User: An exposed phenylalanine, where a helix gives way to a loop, marks this site on NADH oxidase from a Flavobacteriales bacterium. How does my nanobody meet it?

Target: MTAEELKNKIDKKSNIQIIDLREEYEFEDGSICNTNIPMGEVINRLHEINNKGEVVMFCKSGKRSKSMVFMLQKKFGLKHIQQLEGGYEAWCENN

Starting nanobody: DVQLVESGGGLVQPGGSLRLSCAASESISSSDNIAWYRQGPGEQRELVAVIADYGNIYYADSVKGRFTISRDNAKNMVYLLMSNLRPEDTAVYYCNRLPSKPWGQGTQVTVSS

Modelled complex:
């Protein structure tokens, strides 16, 4: 999912869960959303992720979130989870 | 909605083996993603193993090579075969359908001489 697509979904008030995978200090400095699950905690906090609808995860640049989403989809069968391409950096460039 | 009940825990010596069972209240399919978690004394709950859609299996590094997750859809069962058990494997073990559901009672595994 691109930053432009995410902005459109937010503007349309689509039913989407947005999860910030960055560290707490990064989340507190500014985020797209109100939900922070640092990357190292995700596997142990899967119960906080919606099991229906769209879910988007992001990190700073999109590299780590791409790897995490791949594992969640392929190893854990959670096909509804996507990453934000280009991460928080791409979001800030477009917003 | 599927309810899951853990069983098969007990006291076992180091190096021993134990098989945990996760019984589903309804038919489970190959598309159901079932996980085992554990929580040791004073520790946070951690993921142990996942069995997902046809043949996709994940193990935590701490148990890889010692634990085997499997399912028997005809019996609505998921199993965790634990081999070469160590004292650090002592925990309450939970099974859950991913990504989230309320936790069950769990089953206690104690590895001690």
């Amino acid at each position: 999912m691109t930053a432009e697509e995410l902005k459109n979904k937010i503007d349309k008030k689509s039913n989407i869960q947005i999860i910030d995978l960055r560290e707490e200090y990064e989340f507190e400095d500014g985020s797209i959303c109100n939900t922070n699950i640092p990357m190292g905690e995700v596997i142990n906090r899967l119960h906080e992720i919606n099991n229906k609808g769209e879910v988007v995860m992001f990190c700073k640049s999109g590299k780590r979130s791409k790897s995490m989403v791949f594992m969640l989809q392929k190893k854990f069968g959670l096909k509804h989870i996507q990453q934000l391409e280009g991460g928080y950096e791409a979001w800030c460039e477009n917003n | 909605d599927v309810q899951l009940v853990e069983s098969g825990g007990g006291l076992v010596q180091p190096g021993g083996s134990l098989r945990l069972s996760c019984a589903a209240s309804e038919s489970i399919s190959s598309s159901d993603n079932i996980a085992w978690y554990r929580q040791g004394p004073g520790e946070q709950r951690e993921l142990v193993a996942v069995i997902a859609d046809y043949g996709n299996i994940y193990y935590a590094d701490s148990v890889k090579g010692r634990f085997t997750i499997s399912r028997d859809n005809a019996k609505n069962m998921v199993y965790l075969l634990m081999s070469n058990l160590r004292p650090e494997d002592t925990a309450v073990y939970y099974c859950n359908r991913l990504p989230s559901k309320p936790w069950g009672q769990g089953t206690q595994v104690t590895v001690s001489s």

Advisor: That is the target's F76, numbering each chain sequentially instead of by an antibody scheme. The binder surrounds it with framework L47, CDR2 residues V50, A52 and Y58, and L98 of CDR3. Nearby, binder D53 forms a salt bridge with target K79. All structures and binding outcomes here are computed, and none has been measured. Each variant is built on and compared with the template, the best design so far.

User: What does N56F/I57T/Y58G do in CDR2?

Advisor: It ranks worse, so the start remains the template. Binder Y58 loses the ring that lies against target F76, while N56 only grazes the target and I57 has no steady contact. The variant cannot be placed reliably, and no single mutation can be blamed.

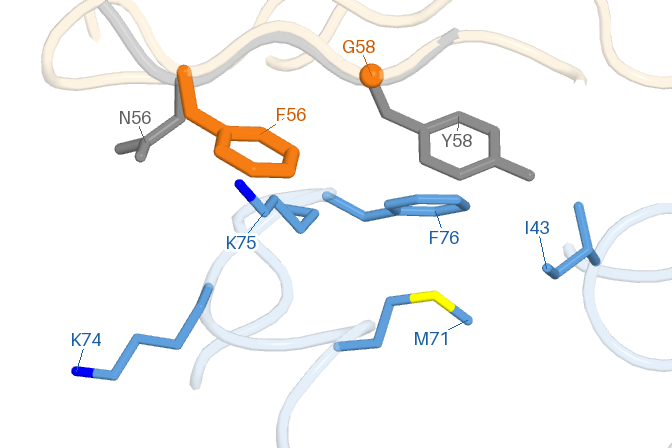
Overlay of N56F/Y58G near target K74, K75 and F76, with old side chains gray, new ones orange and target residues blue. Only one of the repeated predictions is pictured each time, with dashes for its possible hydrogen bonds; the text goes by what most predictions agree on, which may be fewer bonds.

User: And Y58D/L98I?

Advisor: The pair is predicted to be harmful. Binder Y58 and L98 both cover target F76, and L98 also meets target L46. A charge and a differently branched side chain may suit this greasy patch poorly, but there is no dependable pose to check.

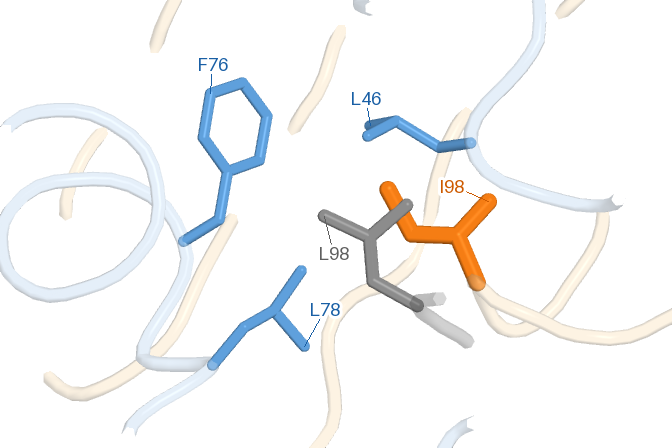
L98I beside target L46, F76 and L78.

User: What about S29L/Y54G/P99G, one in each CDR?

Advisor: This variant ranks better and becomes the template. Binder positions 29 and 54 have no steady contact before or after. P99 hydrogen-bonds backbone to backbone with target H47, and G99 extends that pairing to target I49, plausibly because glycine is flexible and has the amide hydrogen proline lacks.

The pose also shifts. Binder S31 gains a hydrogen bond to target K52, and binder D32 and N33 bond to target N51, while N33 and A52 let go of target F76. The credit cannot be divided among the mutations.

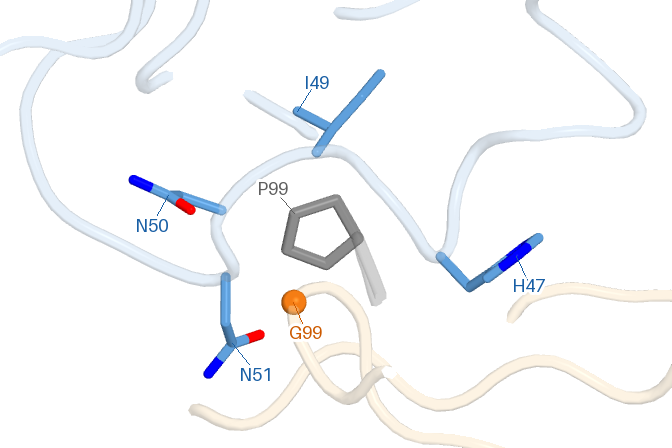
Overlay of P99G with target H47, I49, N50 and N51.

User: How does N33P/G99L fare?

Advisor: It is expected to hurt. In CDR1, proline cannot reproduce the hydrogen bonds from N33 to target N51, and neighboring S31 and D32 lose bonds too. Binder L99 rests against target L46, N51 and L78 but gives up the backbone pairing. The added packing apparently does not repay the polar losses.

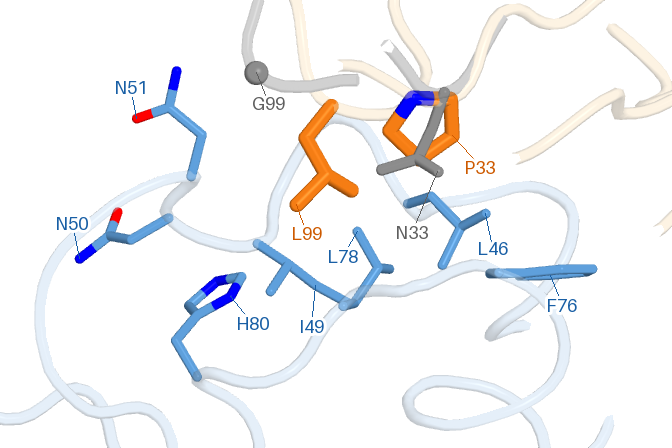
Overlay of N33P/G99L with target L46, N51, F76 and L78.

User: What if the only mutation is N33Q?

Advisor: That ranks far worse, with no reliable binding geometry. Binder N33 bonds to both the side chain and backbone of target N51 while lying against target L78. Glutamine keeps the amide but carries it one carbon farther out, which probably spoils the fit.

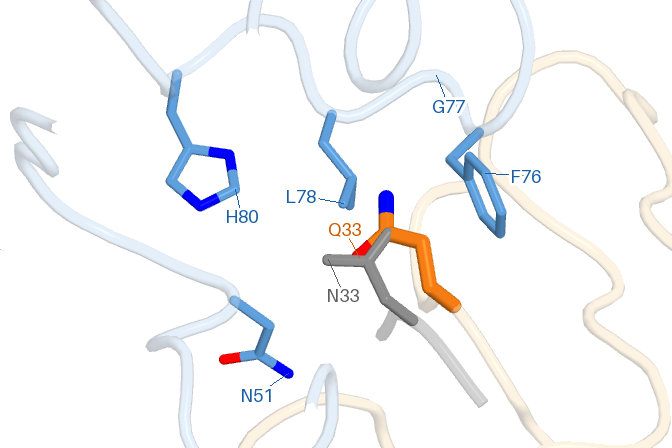
N33Q near target N51, L78 and H80.

User: And S31Q/N33F?

Advisor: It is computed to be strongly unfavorable, and its pose is uncertain. Binder S31 and N33 hydrogen-bond to target K52 and N51, respectively. Both replacements are bulkier, and a phenyl ring cannot supply an amide's hydrogen bonds.

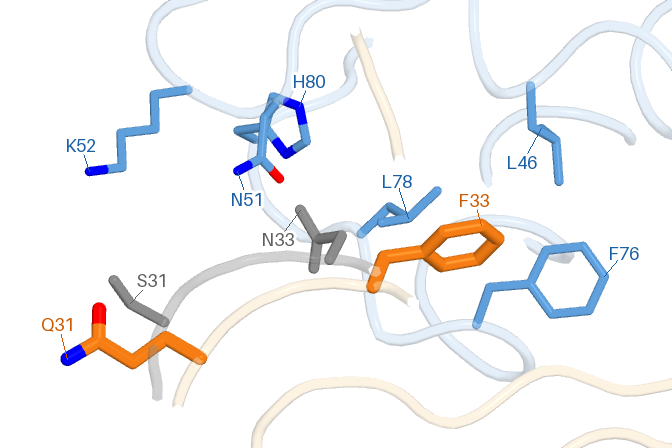
S31Q/N33F near target N51, K52 and L78.

User: In CDR3, what does G99D/S100F do?

Advisor: It is expected to reduce affinity sharply. Binder G99 lies along the backbone of target H47 and I49, while S100 only brushes H47. Larger side chains might disturb that close approach, although no clear pose emerges to show it.

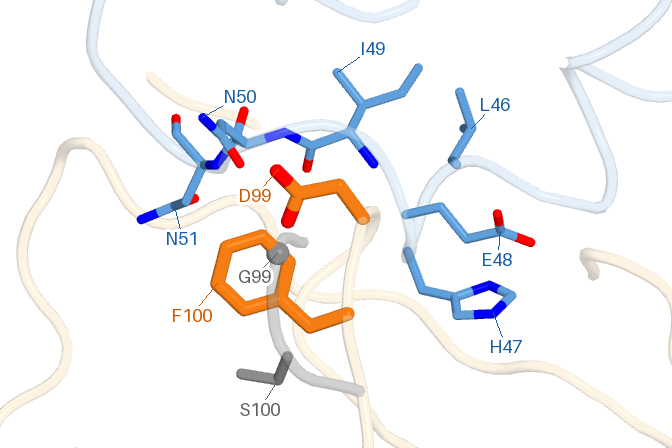
Overlay of G99D/S100F with target H47, E48 and I49.

User: And G99N by itself?

Advisor: This ranks far worse and cannot be docked with confidence. Here the cost belongs to binder position 99 alone. Even a neutral side chain is costly, suggesting that glycine's small size or backbone freedom eases the pairing with target H47 and I49.

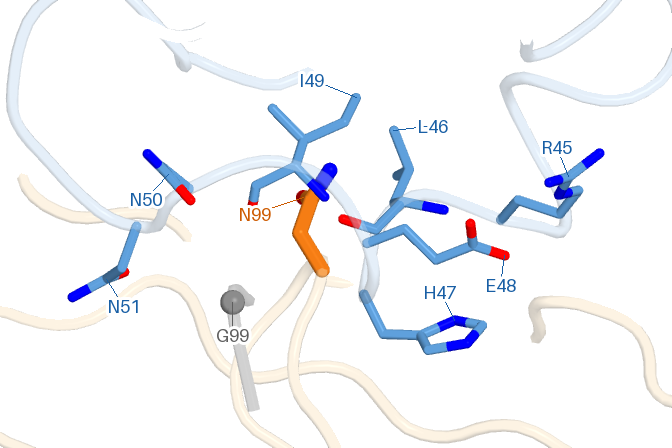
Overlay of G99N with target H47, I49 and N50.

User: What happens with D32E/A52P?

Advisor: It is predicted to be very harmful, leaving the pose unresolved. Glutamate lengthens the binder side chain that bonds to target N51, and proline constrains CDR2 where A52 meets target G77. Either could be responsible.

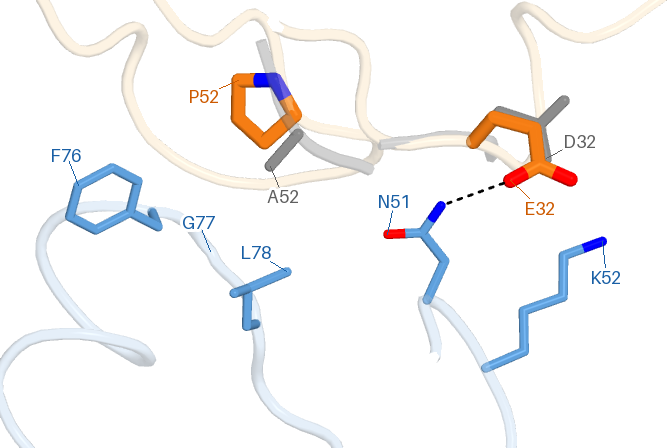
D32E/A52P near target N51, K52 and G77.

User: How about Y58Q?

Advisor: It is expected to hurt badly. A flexible polar side chain replaces the binder ring that leans on target F76. Glutamine may be a poor neighbor for that phenylalanine, but no trustworthy pose shows where it goes.

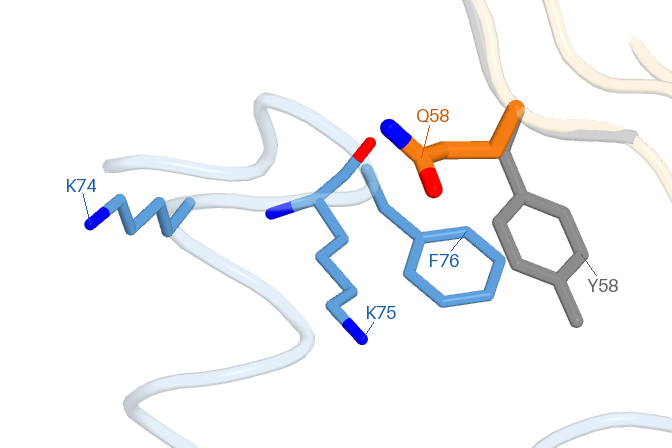
Overlay of Y58Q with target K74, K75 and F76.

User: And Y58G at the same position?

Advisor: Y58G is predicted to be helpful and joins the template. G58 only skims target K75 and F76, but the framework settles differently: binder Y37 now lies against target I43 and L46, and binder L47 also reaches L46. Their hydrogen bonds to target H47 and N44 are lost.

So the ring is dispensable here. Removing the side chain may allow a seating that polar replacements do not. The same mutation appears in the lower-ranked N56F/I57T/Y58G, but with other mutations and on another template.

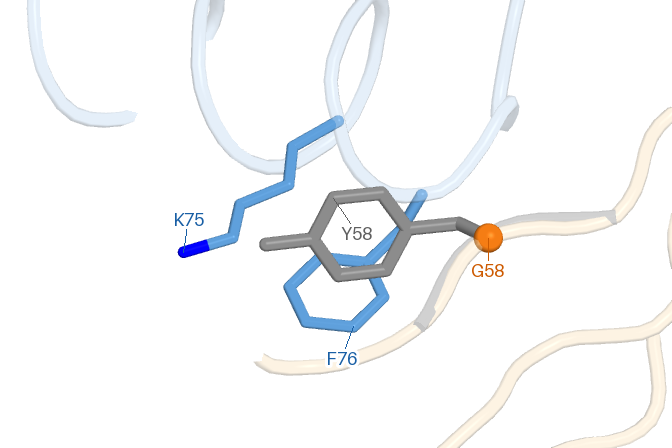
Overlay of Y58G with target K75 and F76.

User: What does N56S/G58S/S100L do?

Advisor: It ranks far worse. In the template, binder N56 contacts target G77 and K79, and binder S100 pairs its backbone with target H47. Shortening the first, enlarging the second or restoring a side chain at 58 could each matter, and the modelled complex is too uncertain to say which.

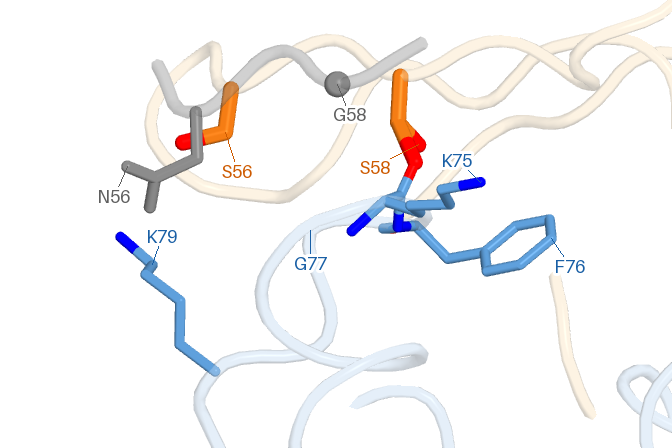
N56S/G58S near target K75, F76, G77 and K79.

User: And N33D/Y59G?

Advisor: This pair is computed to be highly unfavorable, with no settled pose. Aspartate matches the size of binder N33 but adds charge and removes the side-chain hydrogen donor, which likely disrupts bonding to target N51. Binder Y59 hardly reaches the target, though glycine there could loosen CDR2.

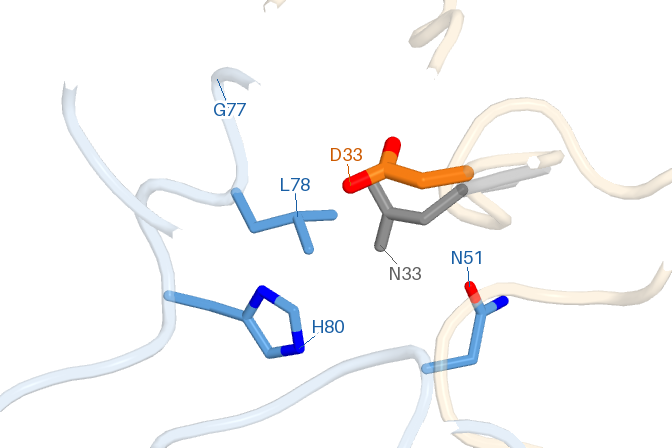
Overlay of N33D with target N51, G77 and L78.

User: How does N96T/G99H/S100T compare?

Advisor: It ranks worse. Binder H99 and T100 preserve the backbone bonds, H99 adds contact with target N50 and N51, and position 96 stays marginal. These local contacts do not explain the drop. It may arise in the framework, where binder Y37 and L47 leave target L46 and binder W103 leaves target N44.

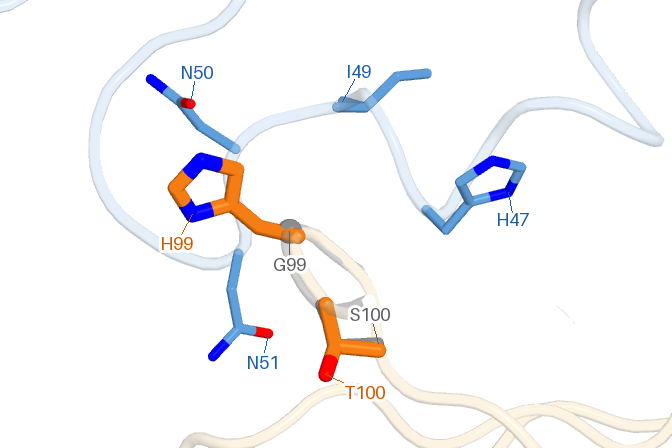
G99H/S100T beside target H47, I49, N50 and N51.

User: What about N56F alone?

Advisor: It is expected to reduce affinity greatly. Binder F56 still meets target G77 but loses the contact asparagine makes with target K79. Farther away, binder Y37 stops packing against target I43 and L46, and binder P102 leaves target H47. A large ring at this polar edge may nudge the whole binder out of position.

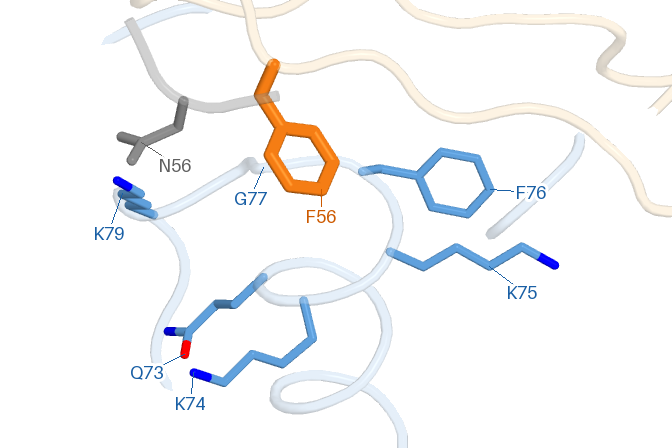
N56F near target F76, G77 and K79.

User: And A52V/N96S/L98N?

Advisor: That is predicted to be very harmful, and no convincing complex results. Binder A52 and N96 make only glancing contacts, whereas L98 nestles among target I49, N51 and L78. Making that leucine polar is a plausible cause, though this variant does not isolate it.

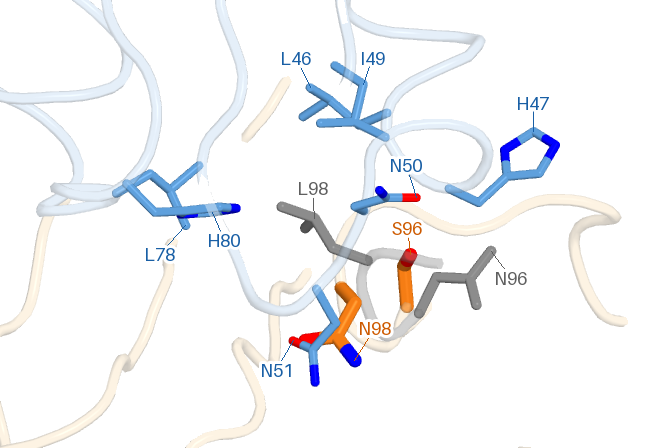
Overlay of N96S/L98N with target H47, I49, N51 and L78.

User: What does L29Q/Y59F do?

Advisor: It is expected to enhance affinity, and both mutations are carried forward. Binder L29 merely brushes target K52, while Q29 hydrogen-bonds to it, as suits an amide beside a lysine. F59 stays as peripheral as the tyrosine. Binder Y37 trades packing against target L46 for a bond to the backbone of target I43, and binder S100 and W103 lose contacts. The new K52 bond may explain the gain, but neither mutation is seen alone.

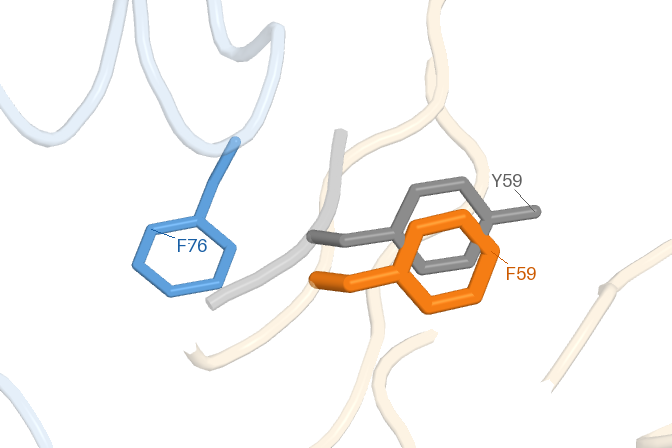
Y59F beside target F76.

User: And N56T/G99L?

Advisor: It ranks far worse, so the template stands. Threonine adds a branch where binder N56 meets target G77 and K79, and leucine adds bulk where binder G99 pairs with target H47 and I49. Either may interfere, but the variant's placement is too doubtful to tell.

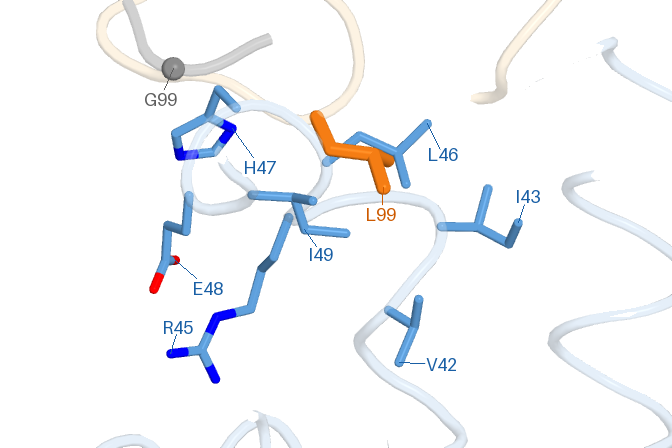
Overlay of G99L with target L46, H47 and I49.

User: Which design comes out best overall?

Advisor: The one carrying S29Q/Y54G/Y58G/Y59F/P99G. It ranks far better than the start and has a confidently predicted interface.

Its sequence: DVQLVESGGGLVQPGGSLRLSCAASESIQSSDNIAWYRQGPGEQRELVAVIADGGNIGFADSVKGRFTISRDNAKNMVYLLMSNLRPEDTAVYYCNRLGSKPWGQGTQVTVSS

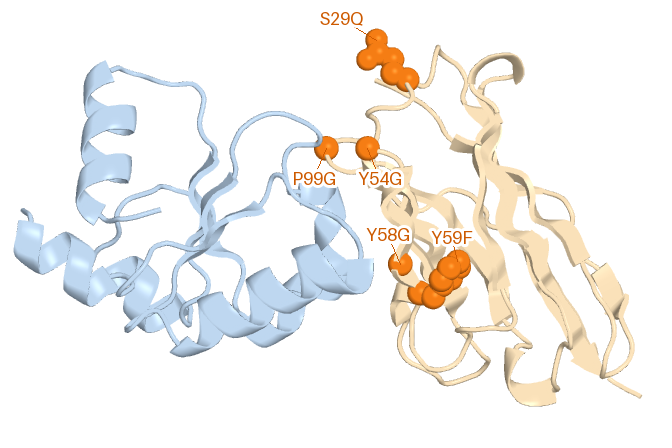
The whole final complex, with the target pale blue, the binder pale orange and side chains that differ from the start as orange spheres.

User: So what does this target want from a binder?

Advisor: The predictions favor hydrophobic cover bordered by closely fitted hydrogen bonds. Binder L47, V50 and L98 supply the cover, over target I43, L46, I49, F76 and L78. CDR1 supplies polar partners, with Q29 and S31 for target K52, and D32 and N33 for target N51. Glycine at binder position 99 pairs with the backbone of target H47 and I49. At the edge, binder N56 meets target G77 and K79, and binder D61 forms a salt bridge with target K75.

Single mutations give the clearest support to asparagine at binder positions 33 and 56 and glycine at 58 and 99. The predictions argue against lengthening 33, putting a ring at 56, or placing a polar side chain at 58 or 99. Less directly, they favor keeping leucine at 98.